The binder, an antibody Fv, covers a mostly helical face of a DUF6922 domain-containing protein. Its heavy chain (HC) starts out over a stretch rich in acidic residues, while its light chain (LC) lies across a neighboring surface that mixes hydrophobic and basic side chains.

Target sequence: MVERMLKPGDKLPKKLRSLFWDYDLEAIDLEEDKVLIIRRVLSRGSVEDLKWLRRTIGDEEIKGFLLKTKGRGIEKRRLRFYGVIFGLPDKKVREWLKDPSRRIWDERCRG

Starting design: VH: EVQLLESGGGLVQPGGSLRLSCAASGLTRNHSEMTWVRQAPGKGLEWVSGIDSKGDEIYYADSVKGRFTISRDNSKNTLYLQMNSLRAEDTAVYYCAKDRHTFYDITYWGQGTLVTVSS VL: DIQMTQSPSSLSASVGDRVTITCRSSQGTFDNNAWYQQKPEKAPQSLIYAAYFLHSGVPSRFSGSGSGTDFTLTISNLQPEDFATYYCQQALNRILTFGGGTKVEIK

Computed backbone of the complex, before any changes:
């Protein structure tokens, strides 16, 4: 049985404020908005933010996110790095990076 | 628990007006983006209008622009839809709904209120 | 505006079957795809958000896949309570668009 760190009503730490510039920070709930939080930390977060994410949510769930989304919205160097960290097969990551479905994300993302 | 309850539906003649209300409970003000979705009898779902938590950003389907006005009173936790110049094709069950700012999915639905536009 | 094509419009299936419902949009919508279940005379219920993720309390036999313009809802091991109408939803520029619906009927 895996003990989860997140609980209903848990608040986003203030140190992550810069990742959520387009939201009311106090409106973000760690459990309800978990998918958003994972995406923002993986796409824009620092190494310290990633350490926090791994402690708070856990590697298995982050890997599950990557497998479901195929890393869309995550820059290729970051995605390759996550492939190593979370044990994603290198062939699978290469297939994701070649998938045309990434184009809409790459064309509409702002740096 | 978020609970949404619509009211104000009824029978109205073409060209008439009607105001729908949605009483919300359990909303946090920071998670309270709201929308109206309608469903004509025997038909599918159609998005009508949305409003952000503060009432600053408002959006309408083309089919209702200029005729419908969405608004909210956050002191009463109430969402409104003012419907003017009603047409027969506006006949539908109108659902109040809370949507998620991040992914625009609807997280909670009201029970619906019927609006019938008929001469 | 986004044009949405949901297919099939209806299907017949037996308890235990795997069913697949597809939704295609005229424009790419990121992973802003959602799925809803509606039973007769009832409000819709939310199933899937962000293309892949289950709403709270939704059984794991429901799953979503796809990206861009093509999205799929799969129901594995169909149960008696799953006979309902299903709607996909896309969002672009804060405008929501629903598919035409798929009625899943008992064979």
């Amino acid at each position: 049985m895996v003990e989860r760190m997140l609980k209903p009503g848990d608040k986003l730490p203030k140190k992550l404020r810069s990742l959520f510039w387009d939201y009311d920070l106090e409106a973000i709930d760690l459990e309800e908005d978990k998918v958003l939080i994972i995406r923002r930390v993986l796409s824009r977060g620092s190494v310290e933010d990633l350490k926090w994410l791994r402690r708070t949510i856990g590697d298995e769930e982050i890997k599950g996110f990557l497998l479901k989304t195929k890393g869309r919205g995550i820059e290729k160097r970051r995605l390759r790095f996550y492939g190593v960290i979370f044990g994603l097969p290198d062939k699978k990551v290469r297939e994701w990076l070649k998938d045309p479905s990434r184009r809409i994300w790459d064309e509409r993302c702002r740096g | 628990e978020v609970q949404l309850l619509e009211s104000g539906g009824g029978l109205v003649q073409p060209g008439g007006s009607l105001r729908l209300s949605c009483a919300a409970s359990g909303l946090t003000r920071n998670h309270s983006e709201m929308t109206w979705v309608r469903q004509a009898p025997g038909k599918g779902l159609e998005w009508v209008s949305g409003i952000d938590s503060k009432g600053d950003e408002i959006y309408y389907a083309d089919s209702v622009k200029g005729r419908f006005t969405i608004s909210r009173d956050n002191s009463k936790n109430t969402l409104y839809l003012q419907m003017n110049s009603l047409r027969a094709e506006d006949t539908a069950v109108y659902y109040c709904a809370k949507d998620r700012h991040t992914f625009y999915d609807i997280t909670y639905w009201g029970q619906g209120t019927l609006v019938t536009v008929s001469s | 505006d986004i044009q949405m094509t949901q297919s099939p419009s209806s299907l017949s299936a037996s308890v235990g079957d795997r069913v697949t419902i597809t939704c295609r949009s005229s424009q790419g919508t990121f992973d802003n795809n959602a799925w809803y279940q509606q039973k007769p005379e009832k409000a819709p219920q939310s199933l899937i958000y962000a293309a892949y993720f289950l709403h709270s309390g939704v059984p794991s036999r429901f799953s979503g896949s796809g990206s861009g313009t093509d999205f799929t809802l799969t129901i594995s091991n169909l149960q008696p309570e799953d006979f309902a109408t299903y709607y996909c939803q896309q969002a672009l520029n804060r405008i929501l668009t629903f598919g035409g619906g798929t009625k899943v009927e008992i064979k």

Residues are numbered sequentially along each chain, not by an antibody numbering scheme, and those without an HC or LC label belong to the target. Every structure and outcome here is a prediction, with no measured affinity behind it. Each variant is built on the current lead and compared with it.

HC p.Arg100Ile is strongly disfavored by the calculation. In the starting design, this CDR-H3 arginine hydrogen-bonds to the backbone of Glu32; with isoleucine, the complex cannot be placed reliably. A short, branched hydrocarbon side chain donates no hydrogen bond and offers no positive charge to an acidic neighborhood, either of which could explain the loss. The starting design remains the current lead.

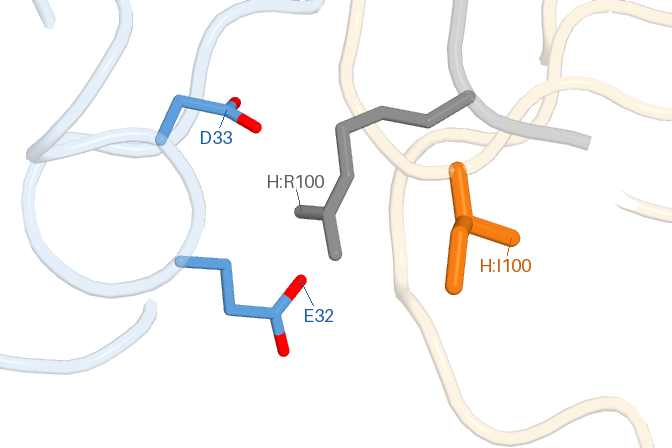
HC p.Arg100Ile is shown beside Glu32 and Asp33, with the old side chain in gray, the new one in orange and target residues in blue. Only one of the repeated predictions is pictured each time, with dashes for its possible hydrogen bonds; the text follows the consensus of the predictions, so the two can differ.

The double variant HC p.His31Leu / LC p.Asn33Leu outperforms the starting design in silico. HC His31, in CDR-H1, touches Ala27 and Ile28 and hydrogen-bonds to the Ala27 backbone, whereas its replacement makes no consistent target contact. LC position 33, in CDR-L1, has none before or after. The contacts therefore do not explain the gain, and neither edit can be credited alone. Both are carried forward.

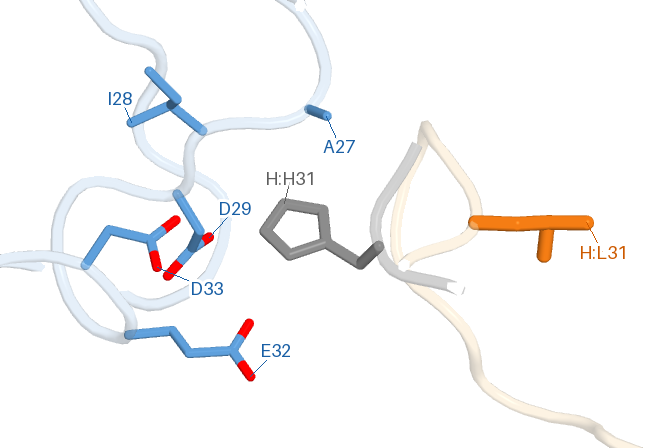
HC p.His31Leu is shown with the target's Ala27, Ile28, Asp29, Glu32 and Asp33.

With LC p.Thr29Ser / p.Phe53Lys, the modelled interface deteriorates sharply. No dependable binding geometry emerges. LC Thr29 has no lasting target contact, but LC Phe53, in CDR-L2, rests against Val35, Phe65, Lys68 and Thr69. Putting a positive charge on that largely nonpolar patch, next to a target lysine, is the likelier cause, although the pair does not separate the two edits. Neither is kept.

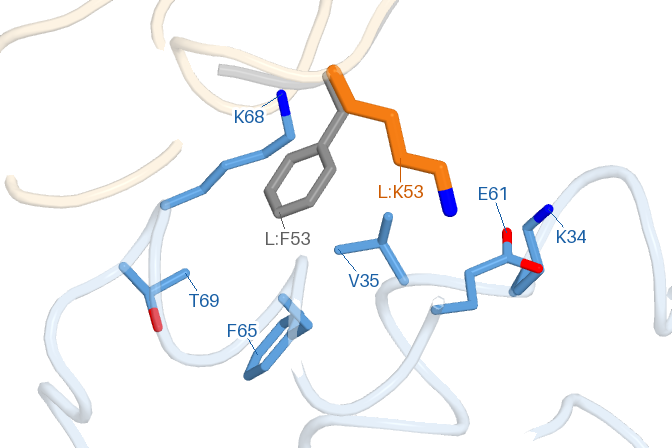
LC p.Phe53Lys is overlaid on the earlier design's pose, with Val35, Phe65, Lys68 and Thr69 among the target residues drawn.

On its own, LC p.Phe53Leu is predicted to weaken binding. The binder adopts a different pose, in which leucine still meets Val35 and Phe65 and picks up Arg39, but no longer reaches Lys68 or Thr69. Hydrophobicity alone seems insufficient here: the broad aromatic face may be what spans the patch. The phenylalanine stays.

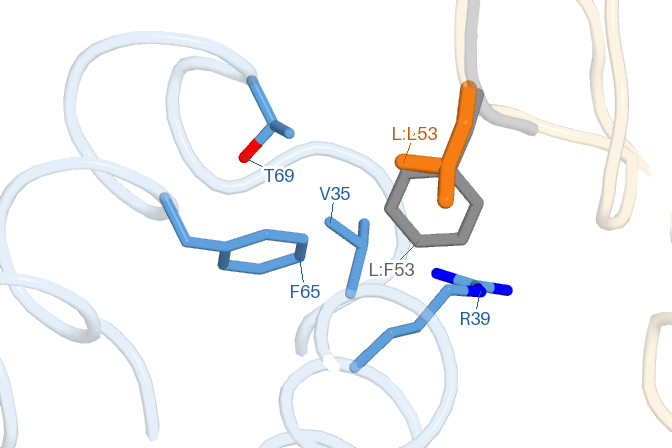
LC p.Phe53Leu is shown with the old binder overlaid on the new pose, alongside Val35, Arg39, Phe65 and Thr69.

LC p.Asp31Val underperforms by a wide margin in silico. In the current lead, this CDR-L1 aspartate lies against Trp105 and forms a salt bridge with Arg72, although its partner in the starting model is Arg39. The valine variant yields no trustworthy pose. Valine could in principle pack against tryptophan, so the missing negative charge is the more plausible problem, and the aspartate is retained.

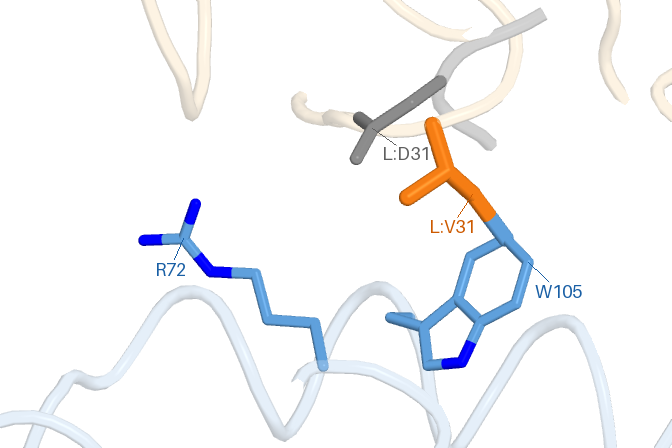
LC p.Asp31Val is shown with the target's Arg72 and Trp105.

The calculation favors HC p.Phe103Tyr. Both rings sit on Val35 and Leu36, so the direct partners of this CDR-H3 position are unchanged. The additions come elsewhere: HC Thr28 meets Pro8, HC Arg100 packs against Glu32, and HC His101 hydrogen-bonds to the Asp24 backbone. The added hydroxyl may subtly reseat the heavy-chain loops, though it has no evident bonding partner on the target. This variant becomes the current lead.

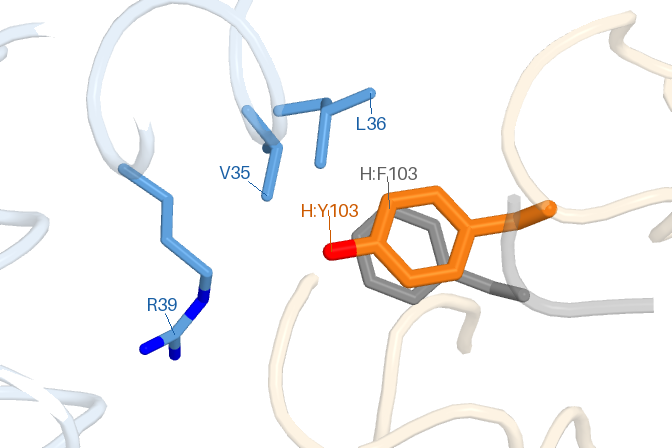
HC p.Phe103Tyr is shown with the target's Val35, Leu36 and Arg39.

HC p.His101Tyr is predicted to strengthen binding. Histidine contacts Tyr23, Asp24 and Ala27. Tyrosine keeps Tyr23, Ala27 and the hydrogen bond to the Asp24 backbone, and trades packing against Asp24 for Ile28. Nearby, HC Arg29 gains contact with Ala27. The longer aromatic side chain probably covers more nonpolar surface while still satisfying the backbone, and it joins the current lead.

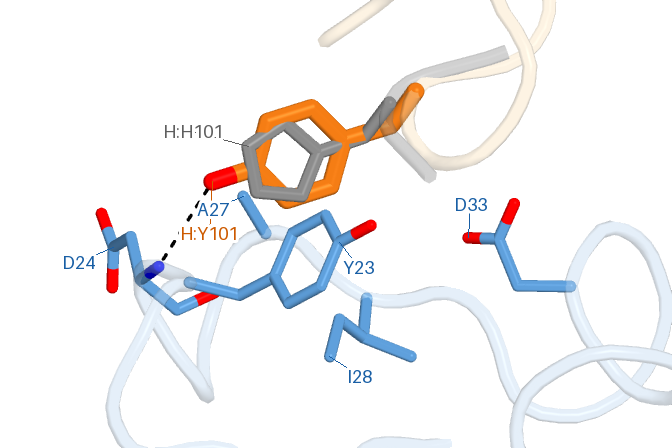
HC p.His101Tyr is shown with Tyr23, Asp24, Ala27, Ile28 and Asp33 of the target.

The modelled interface deteriorates with HC p.Tyr101Phe / p.Thr107Lys. Phenylalanine preserves the packing against Tyr23, Ala27 and Ile28 but loses the hydrogen bond to Asp24. At HC position 107, a threonine that only grazes Glu32 becomes a lysine that forms a salt bridge with it. Meanwhile, HC Arg100 stops packing against Glu32, and HC Arg29 loses its hydrogen bond to the Glu26 backbone. A new ion pair does not guarantee a net gain, and both edits are dropped.

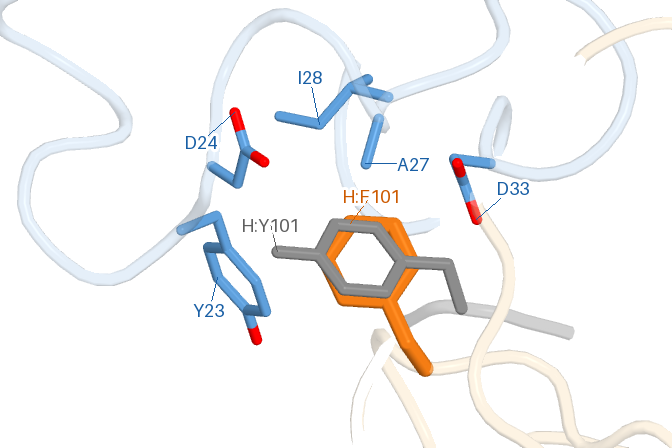
HC p.Tyr101Phe is shown with Tyr23, Asp24, Ala27, Ile28 and Asp33 of the target.

HC p.Thr102Ser / LC p.Tyr52Lys is heavily disfavored by the calculation. In the current lead, HC Thr102 fits against Tyr23, Asp33 and Leu36 and hydrogen-bonds to Asp33, while LC Tyr52 lies over Lys68 and Thr69. The variant has no reliable pose. Serine keeps the hydroxyl but lacks threonine's methyl group, and lysine replaces a ring with a positive charge beside Lys68. Either could be responsible, and neither is adopted.

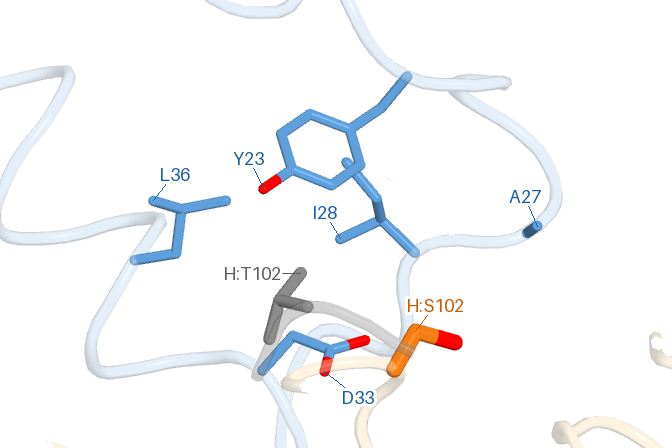
HC p.Thr102Ser is overlaid on the earlier design's pose, with Tyr23, Ala27, Ile28, Asp33 and Leu36.

LC p.Tyr49Asn / p.Phe53Met is predicted to weaken binding greatly. These edits remove two rings that contact Val35: framework residue LC Tyr49, and LC Phe53, which also covers Phe65, Lys68 and Thr69. The complex again cannot be modelled with confidence. Small, polar asparagine and flexible methionine may be poor substitutes for flat aromatic surfaces, but their separate costs are unknown. The current lead is unchanged.

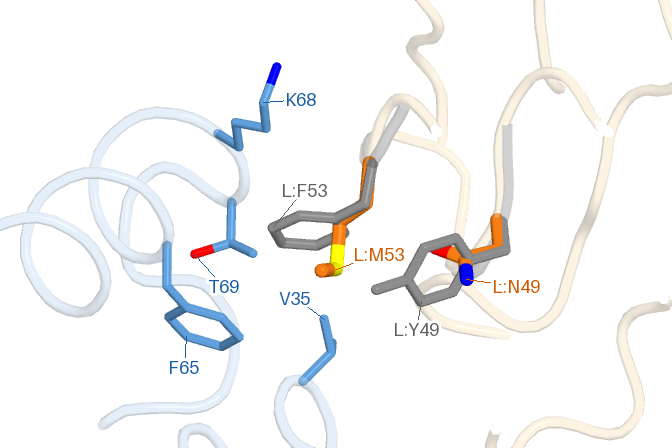
LC p.Tyr49Asn / p.Phe53Met is overlaid on the earlier design's pose, with Val35, Phe65, Lys68 and Thr69.

HC p.Tyr101Phe, this time alone, underperforms in silico. Packing against Tyr23, Ala27 and Ile28 survives, and LC Ser67 gains contact with Arg72, but the hydrogen bond to the Asp24 backbone disappears. Because the two side chains differ only by a hydroxyl, this comparison points to that bond as valuable. It also shows that the earlier pairing does not need HC Lys107 to explain its loss. Tyrosine stays.

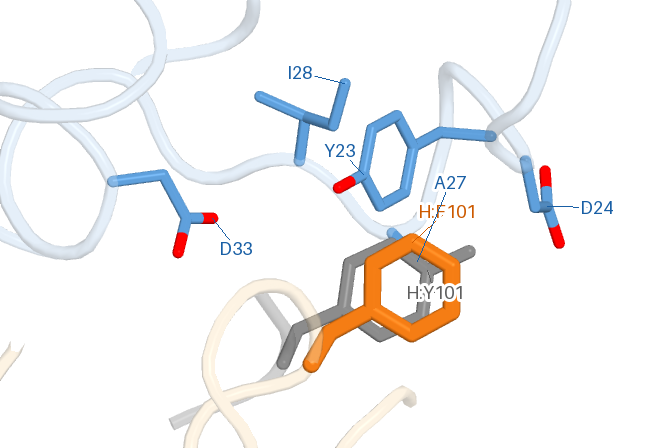
The single edit HC p.Tyr101Phe is shown with Tyr23, Asp24, Ala27, Ile28 and Asp33.

The reversion HC p.Tyr103Phe is disfavored by the calculation. The ring still touches Val35 and Leu36, while HC Arg29 loses its packing against Ala27 and Asp29. Tyrosine has now been preferred in both directions, each time with contact changes elsewhere, which suggests an indirect effect on how the heavy chain sits. It is retained.

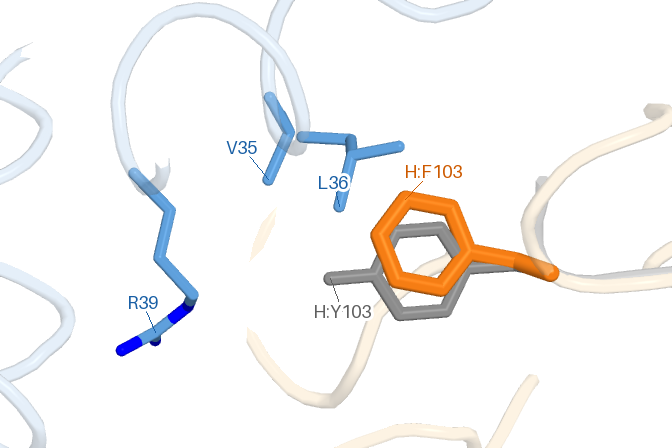
HC p.Tyr103Phe is shown with the target's Val35, Leu36 and Arg39.

HC p.Thr28Asn leaves predicted binding essentially unchanged. Asparagine keeps this CDR-H1 position's contact with Pro8, adds Gly9 and hydrogen-bonds to Asp29. However, neighboring HC Arg29 gives up its packing against Ala27 and Asp29, so the gains and losses may cancel. The current lead keeps its threonine.

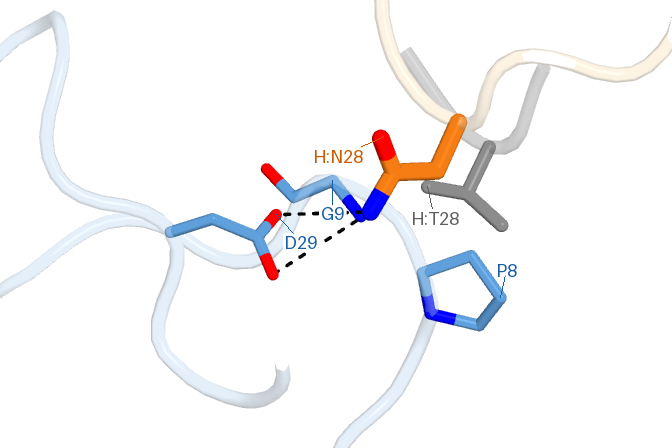
HC p.Thr28Asn is shown with the target's Pro8, Gly9 and Asp29.

Under HC p.Arg100Lys / p.Tyr101Leu, the modelled interface deteriorates severely. Lysine retains the hydrogen bond to the Glu32 backbone but not the packing against that residue. Leucine touches Tyr23 and Ile28 and bonds to Tyr23 through its own backbone, yet loses Ala27 and the Asp24 bond.

The surroundings shift too. Hydrogen bonds appear from HC Asn30 to Asp24, HC Tyr103 to Arg39 and HC Tyr108 to Glu32, while the contacts of HC Thr28 with Pro8, HC Arg29 with Glu26 and HC Thr102 with Asp33 lose their packing or, in the latter two, their hydrogen bond. The new bonds evidently do not compensate, though the cost cannot be divided between the edits. Both are discarded.

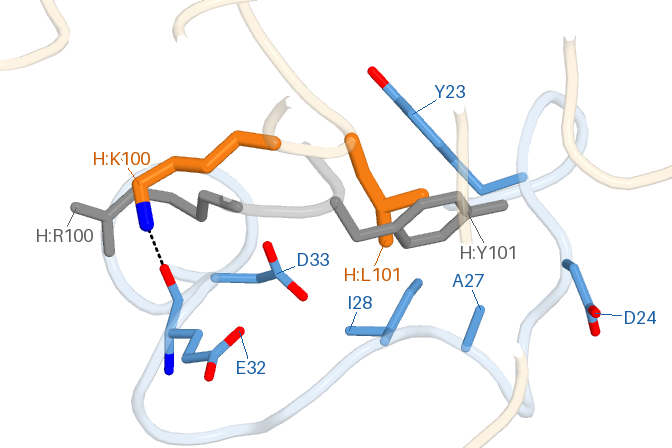
HC p.Arg100Lys / p.Tyr101Leu is shown with Tyr23, Asp24, Ala27, Ile28, Glu32 and Asp33.

LC p.Phe30Asp performs about as well as the current lead in silico. The CDR-L1 phenylalanine lies against Ile104, Trp105 and Arg108; aspartate keeps only Trp105 but forms a salt bridge with Arg110. HC Arg29 also loses its Glu26 hydrogen bond and its packing against Ala27. Charge pairing may offset the lost nonpolar contact, but with no clear gain the edit is not taken up.

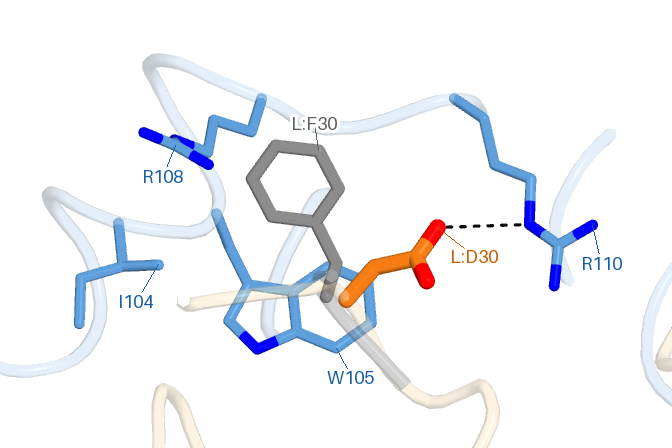
LC p.Phe30Asp is shown with the target's Ile104, Trp105, Arg108 and Arg110.

The best design overall carries HC p.His31Leu / p.His101Tyr / p.Phe103Tyr and LC p.Asn33Leu. It far outperforms the starting design in silico, and its interface is modelled with confidence.

Final design: VH: EVQLLESGGGLVQPGGSLRLSCAASGLTRNLSEMTWVRQAPGKGLEWVSGIDSKGDEIYYADSVKGRFTISRDNSKNTLYLQMNSLRAEDTAVYYCAKDRYTYYDITYWGQGTLVTVSS VL: DIQMTQSPSSLSASVGDRVTITCRSSQGTFDNLAWYQQKPEKAPQSLIYAAYFLHSGVPSRFSGSGSGTDFTLTISNLQPEDFATYYCQQALNRILTFGGGTKVEIK

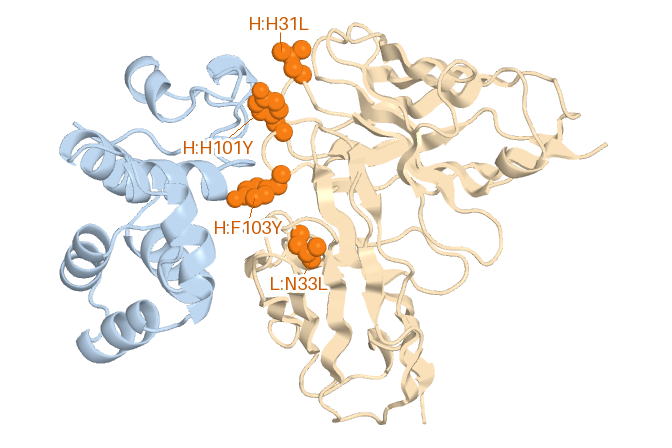
The whole final complex is shown with the target in pale blue, the binder in pale orange and the side chains that differ from the start as orange spheres.

For this target, the predictions favor an interface built around CDR-H3 and a cluster of light-chain aromatics. HC position 100 prefers arginine to isoleucine at Glu32, HC 101 a tyrosine that covers Tyr23, Ala27 and Ile28 while bonding to the Asp24 backbone, and HC 103 a tyrosine over Val35 and Leu36. In the final model, HC Arg29 and HC Lys98 add salt bridges to Asp29 and Glu32, although neither position is edited.

On the light chain, the calculations favor phenylalanine at position 53, spanning Val35, Phe65, Lys68 and Thr69, and aspartate at position 31, within reach of Arg39 or Arg72. HC Thr102, LC Tyr49 and LC Tyr52 look prudent to keep, though each is changed only alongside another edit. HC 28 and LC 30 each tolerate the one alternative tried. The predictions argue against removing the charge at HC 100 or LC 31, stripping the hydroxyl from HC Tyr101 or HC Tyr103, and replacing the ring at LC 53, and they caution against judging a variant by a new salt bridge or hydrogen bond alone.